# Mutating an antibody Fv against a DUF3489 domain-containing protein

The target was a DUF3489 domain-containing protein from Rhodobacterales.

Target sequence: MTNATKPDELPTTQTAKKPTPTRESQATELRQMLARRNGATITQLQERFGWQPHSARAAISMLRKSGEHVERVATPKGSVYRLRKAPDGAGSEA

Starting heavy (HC) and light (LC) chains, each numbered sequentially: VH: QVQLVQSGAEVKKPGSSVKVSCKASGGSFSSGNYIFSWVRQAPGQGLEWMGGIFLLFNVANYAQKFQGRVTITADESTSTAYMELSSLRSEDTAVYYCARHDFKGGKIVWGQGTTVTVSS VL: DIQMTQSPSSVSTSVGDRVTITCRASQDVDDNLAWYQQKPGKAPKLLIYDASKLQSGVPSRFSGSGSGTDFTLTISTLQPEDFATYYCQQNYGETPTFGGGTKVDIK

All structures and effects described here were computed, and none was measured by experiment.

## Design 1: HC F54W

HC F54, in CDR-H2, packed against A59 and M62 on a target helix. The likely effect of F54W was weaker predicted binding than the starting design's. No reliable pose emerged, so the new contacts were unknown, but the larger indole ring may have been too bulky for this spot.

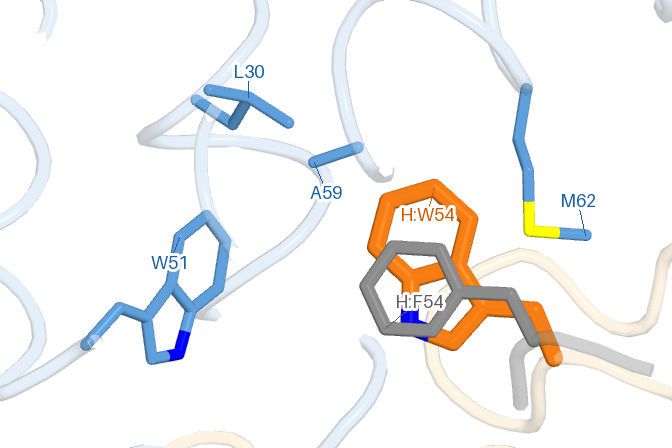
HC F54W near target L30, W51, A59 and M62, with the old side chain gray, the new one orange and target residues blue. Here and below, any dashes link polar atoms that lie close in one sampled model; the discussion ignores those that don't recur across predictions.

## Design 2: HC L56Y

HC L56, also in CDR-H2, lay against target Q26, A27 and W51. What L56Y produced in the model was much weaker binding. The complex could not be placed with confidence. A long, rigid ring may have been a poor fit where leucine had nestled among these residues.

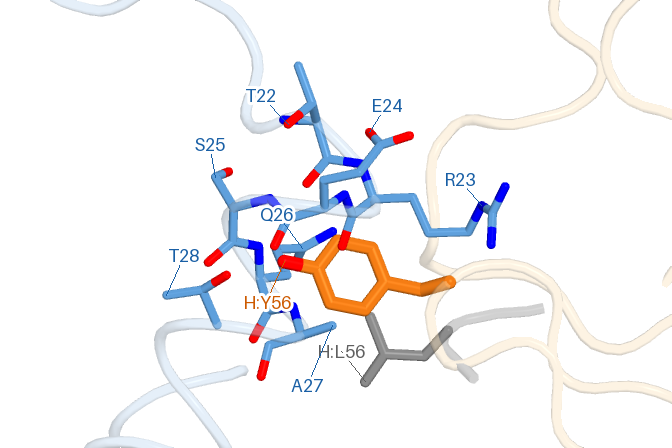
HC L56Y overlaid on the earlier pose, beside target R23, Q26 and A27.

## Design 3: HC L56Q

The same leucine, with its contacts to target Q26, A27 and W51, became glutamine. For this variant, predicted affinity fell far below the starting design's, again without a dependable pose. Glutamine is close to leucine in size but polar, which suggested that the site needed a hydrophobic side chain as well as a suitable fit.

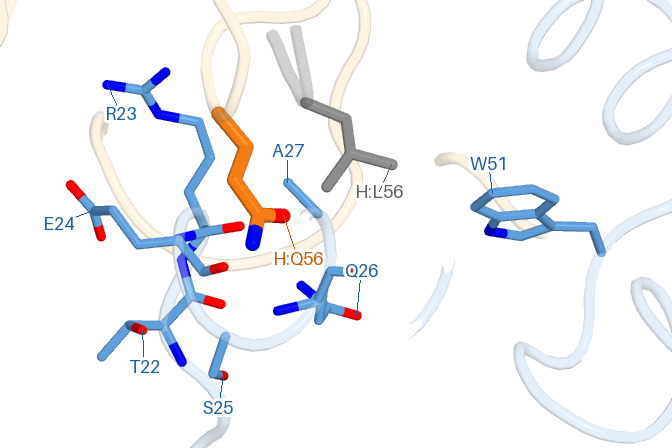
HC L56Q overlaid on the earlier pose, near target Q26, A27 and W51.

## Design 4: HC G32E

HC G32, in CDR-H1, only grazed target R23. Following G32E, the binder was expected to hold the target less tightly. An acid beside an arginine looks attractive, but no trustworthy pose was found to show them pairing. The loop may have needed glycine's small size or backbone freedom.

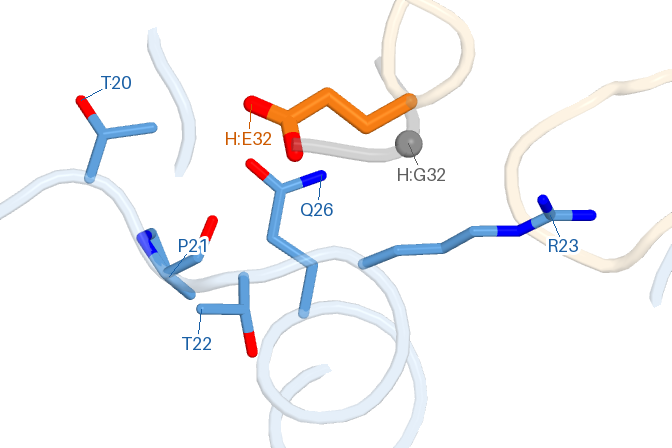
HC G32E with target T20, P21, T22, R23 and Q26.

## Design 5: HC K104H

HC K104, in CDR-H3, rested on target G50 and hydrogen-bonded through its backbone to target Q52. As I read the prediction, K104H made little difference to binding, and it was not kept. Histidine preserved those contacts, packed on target W51 and hydrogen-bonded to the backbone of target F49. Since a backbone bond does not require a particular side chain, lysine may simply have been replaceable.

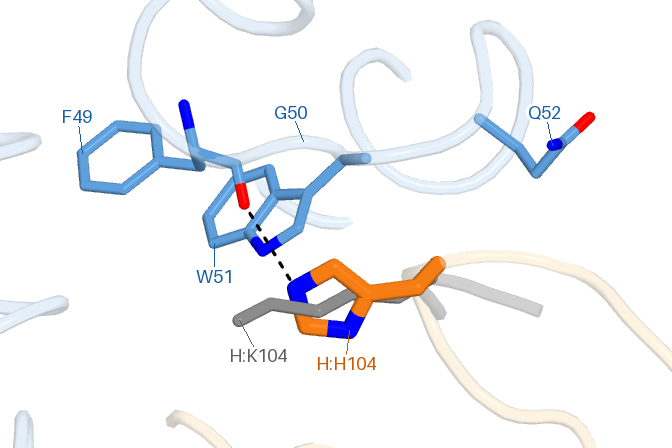
HC K104H beside target F49, G50, W51 and Q52.

## Design 6: HC N58Y

HC N58, in CDR-H2, had no consistent contact with the target. The likely effect of N58Y was stronger predicted binding, and this design became the current lead. Tyrosine packed on target R23, and HC L56 also gained packing against that arginine. An aromatic face suits arginine's flat, charged end and its aliphatic stem, so the ring probably put an idle position to use.

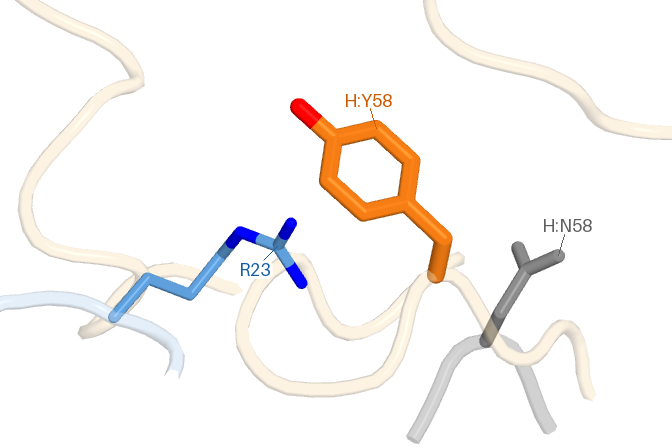
HC N58Y with target R23.

## Design 7: LC N91D

LC N91, in CDR-L3, packed on target H54. What N91D produced on top of N58Y was essentially unaltered predicted binding, so the current lead stood.

The pose shifted, and aspartate formed a salt bridge with target K65. HC I35 gained packing on target A58 and M62, but the HC V59 contact with target K65 and the LC Y92 contact with target R57 were among those lost. The gains and losses may have cancelled.

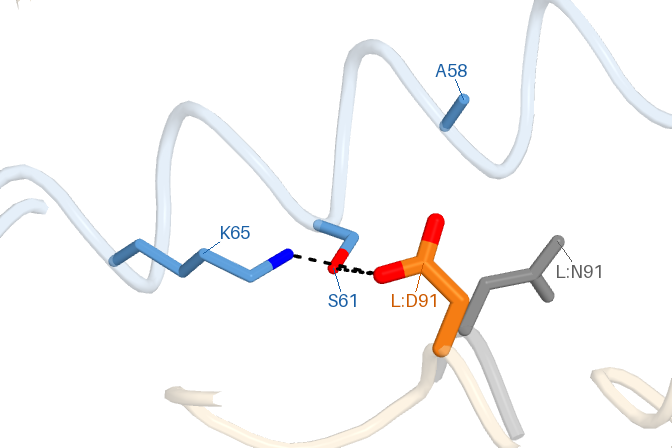
LC N91D near target A58, S61 and K65, with the old binder overlaid on the new pose.

## Design 8: HC S31R

HC S31, in CDR-H1, made a backbone hydrogen bond to target Q26. With S31R, computed affinity decreased relative to the current lead.

The arginine merely brushed target T20, P21 and R23, and the bond to target Q26 disappeared. HC Y58 also lost its hold on target R23, although HC H101 gained contact with target S55. A long cation near the target's arginine may have disturbed this edge of the interface.

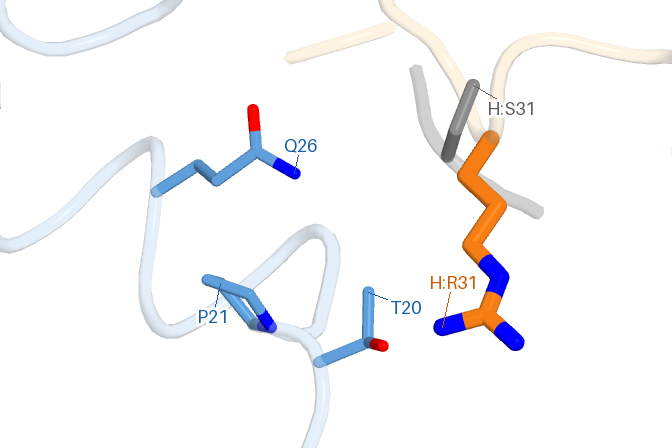
HC S31R with target T20, P21 and Q26.

## Design 9: HC G106H

HC G106, in CDR-H3, made only glancing contact with target Q52. Following G106H, the binder was predicted to bind far less tightly, and its pose was uncertain. Histidine may have crowded the target or distorted the loop carrying HC F103, whose backbone bonded to target Q52.

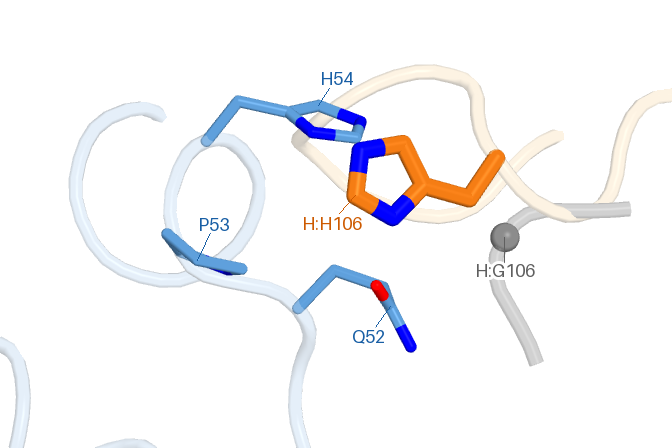
HC G106H overlaid on the earlier pose, near target Q52, P53 and H54.

## Design 10: HC L56V

In the current lead, HC L56 packed on target R23, Q26, A27 and W51, and its backbone hydrogen-bonded to target R23. The way I saw it, L56V was a large loss for predicted binding. No convincing pose was obtained. Valine is hydrophobic but shorter and branched nearer the backbone. Taken with tyrosine and glutamine, it implied that the site needed both leucine's shape and its nonpolar character.

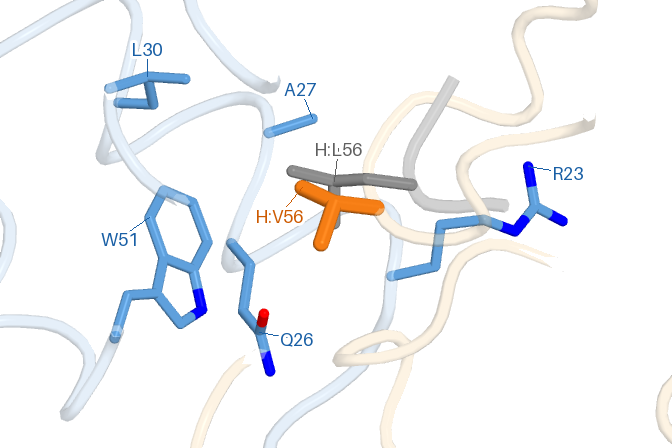
HC L56V among target R23, Q26, A27, L30 and W51.

## Design 11: HC F57G

HC F57, in CDR-H2, reached target A27, L30 and R31 on one helix and L63 on another. The likely effect of F57G was that modelled binding got weaker.

Glycine kept no lasting contact and the pose moved. HC F29 and G32 gained backbone bonds to target R23, while HC Y58 lost its packing there. Removing the side chain probably left the space between the helices unfilled.

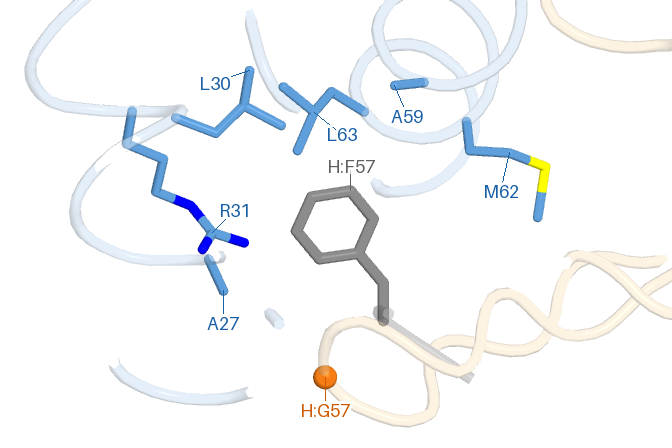
HC F57G with target A27, L30, R31 and L63.

## Design 12: HC V59W

HC V59, in CDR-H2, sat against target K65 and S66. What V59W produced, by the prediction, was weaker binding.

Tryptophan packed on target R31, L63 and S66 in a shifted pose. HC I35 and H101 gained contacts, but the light chain lost its LC N91 packing on target H54, its LC Y92 packing on target R57 and the salt bridge from LC E94 to target K65. The big ring seemed to find room at the light chain's expense.

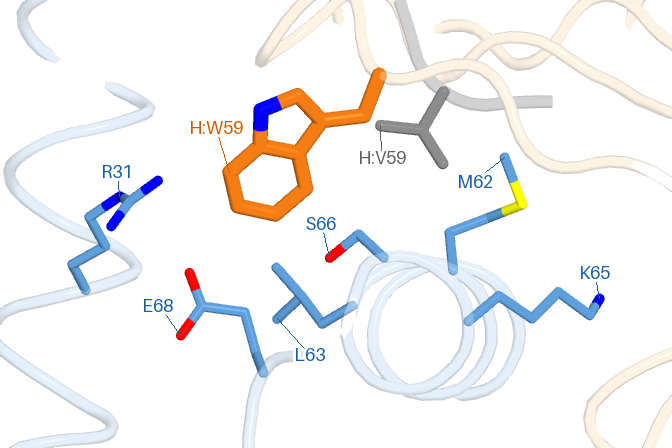
HC V59W near target R31, L63, K65 and S66.

## Design 13: HC G106T

This mutation put threonine in place of HC G106, which had lightly touched target Q52. Predicted affinity dropped far below that of the current lead, with no credible pose. Because a modest side chain fared as badly as histidine, the position probably required glycine's tight clearance or unusual backbone angles.

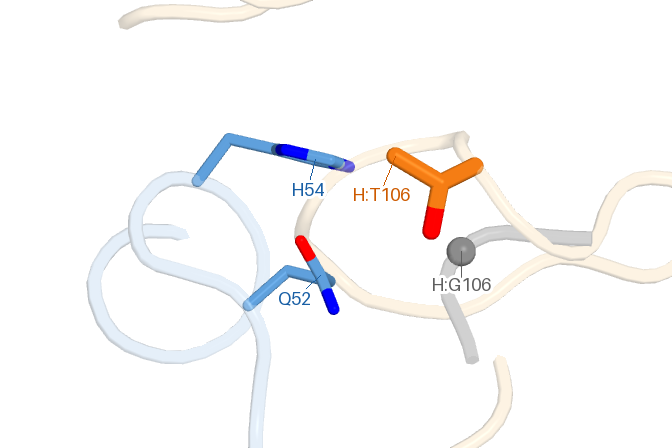
HC G106T overlaid on the earlier pose, beside target Q52 and H54.

## Design 14: HC L55G

HC L55, in CDR-H2, scarcely reached target R23 in the current lead. Following L55G, the binder was expected to bind about as tightly as before, and the mutation was set aside. Glycine made the same faint contact, although LC E94 lost its salt bridge with target K65. Unlike its neighbor HC L56, this leucine apparently contributed little.

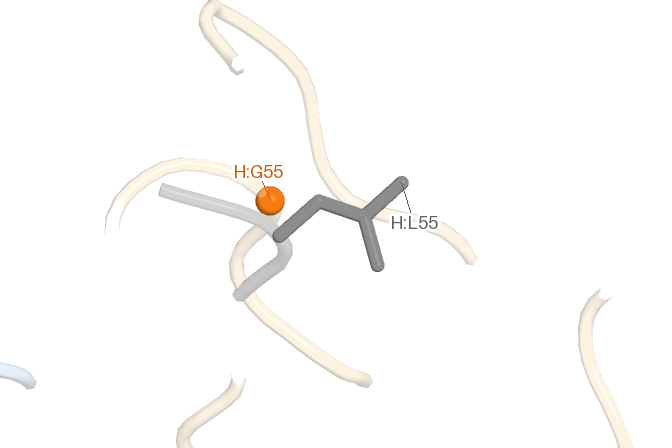
HC L55G, with no target residue close enough to be drawn.

## Design 15: HC Y58V

HC Y58, introduced in design 6, packed on target R23. To my eye, Y58V was a loss for computed binding. Valine hardly met the arginine, and the contacts of HC V59 with target K65 and LC N91 with target H54 also vanished. Like the original asparagine, valine probably lacked the reach and broad face that tyrosine offered.

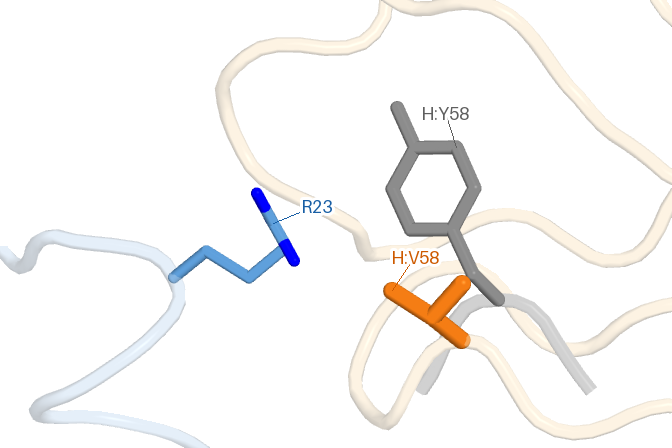
HC Y58V with target R23.

## Design 16: HC F57Q

Here glutamine replaced HC F57, which packed on target A27, L30, R31 and L63. The likely effect was that predicted binding became neither stronger nor weaker, leaving the current lead in place.

Although the pose shifted, glutamine kept that packing and added hydrogen bonds to target R31 and the backbone of target A27. Set against glycine, this suggested that filling the space mattered more than having an aromatic ring.

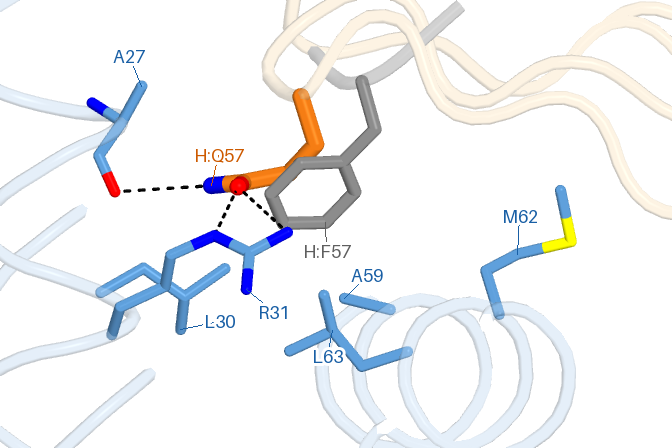
HC F57Q among target A27, L30, R31 and L63.

## Design 17: HC F54L

HC F54 still packed on target A59 and M62. What F54L produced in the model was tighter binding, and it joined N58Y in the current lead.

Leucine touched only target M62, and the pose shifted. HC I35 gained packing on target A58 and M62, and HC N61 bonded to the backbone of target M62, while some contacts were lost, including HC L56 packing on target R23. Given the tryptophan result, a smaller hydrophobic residue may have let the helix seat better. The HC I35 contacts alone did not explain the gain, since they also appeared in designs 7, 12 and 16.

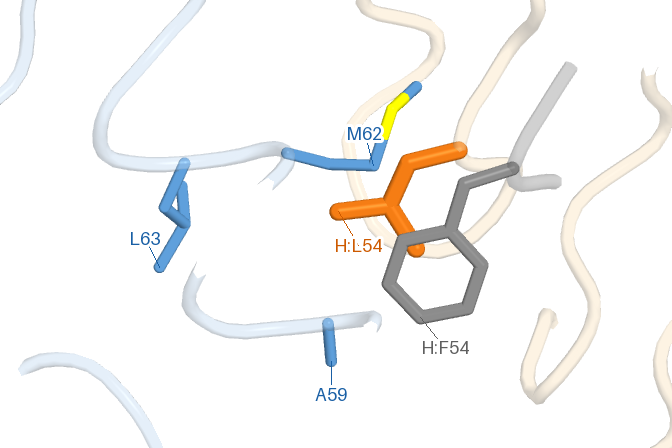
HC F54L near target A59, M62 and L63.

## The final design

The best design overall carried HC F54L and HC N58Y. It was predicted to bind far better than the starting design, with moderate confidence in the modelled interface.

Final sequences: VH: QVQLVQSGAEVKKPGSSVKVSCKASGGSFSSGNYIFSWVRQAPGQGLEWMGGILLLFYVANYAQKFQGRVTITADESTSTAYMELSSLRSEDTAVYYCARHDFKGGKIVWGQGTTVTVSS VL: DIQMTQSPSSVSTSVGDRVTITCRASQDVDDNLAWYQQKPGKAPKLLIYDASKLQSGVPSRFSGSGSGTDFTLTISTLQPEDFATYYCQQNYGETPTFGGGTKVDIK

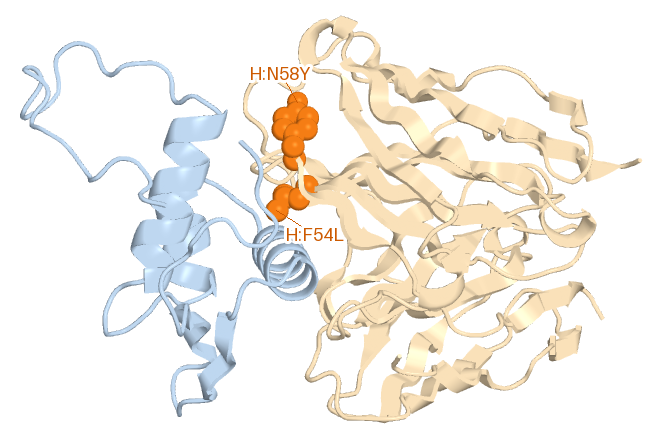
The whole final complex, with the target pale blue, the binder pale orange and the mutated side chains as orange spheres.

## What this target wants from a binder

The predictions favored a closely fitted CDR-H2. That meant leucine at HC 54 against target M62, leucine at HC 56 against target Q26, A27 and W51, and tyrosine at HC 58 on target R23. HC 57 needed enough length to reach target L30 and L63, which phenylalanine and glutamine both supplied. Valine was preferred to tryptophan at HC 59, while HC 55 and HC 104 tolerated the substitutions tried.

Other contacts in the final model were never tested directly. HC N33 hydrogen-bonded to target Q26 and W51, and HC F103 packed on target W51, S55 and A59. Acidic light-chain residues met the target's arginines, with LC D31 and D50 pairing with R57 and LC D30 with R72.

The predictions argued against replacing HC L56, giving HC G106 a side chain, emptying HC 57, or putting tryptophan at HC 54 or 59. They also disfavored arginine at HC 31 and glutamate at HC 32. Overall, they favored side chains sized to the available space, while an added salt bridge or hydrogen bond did not by itself bring a gain.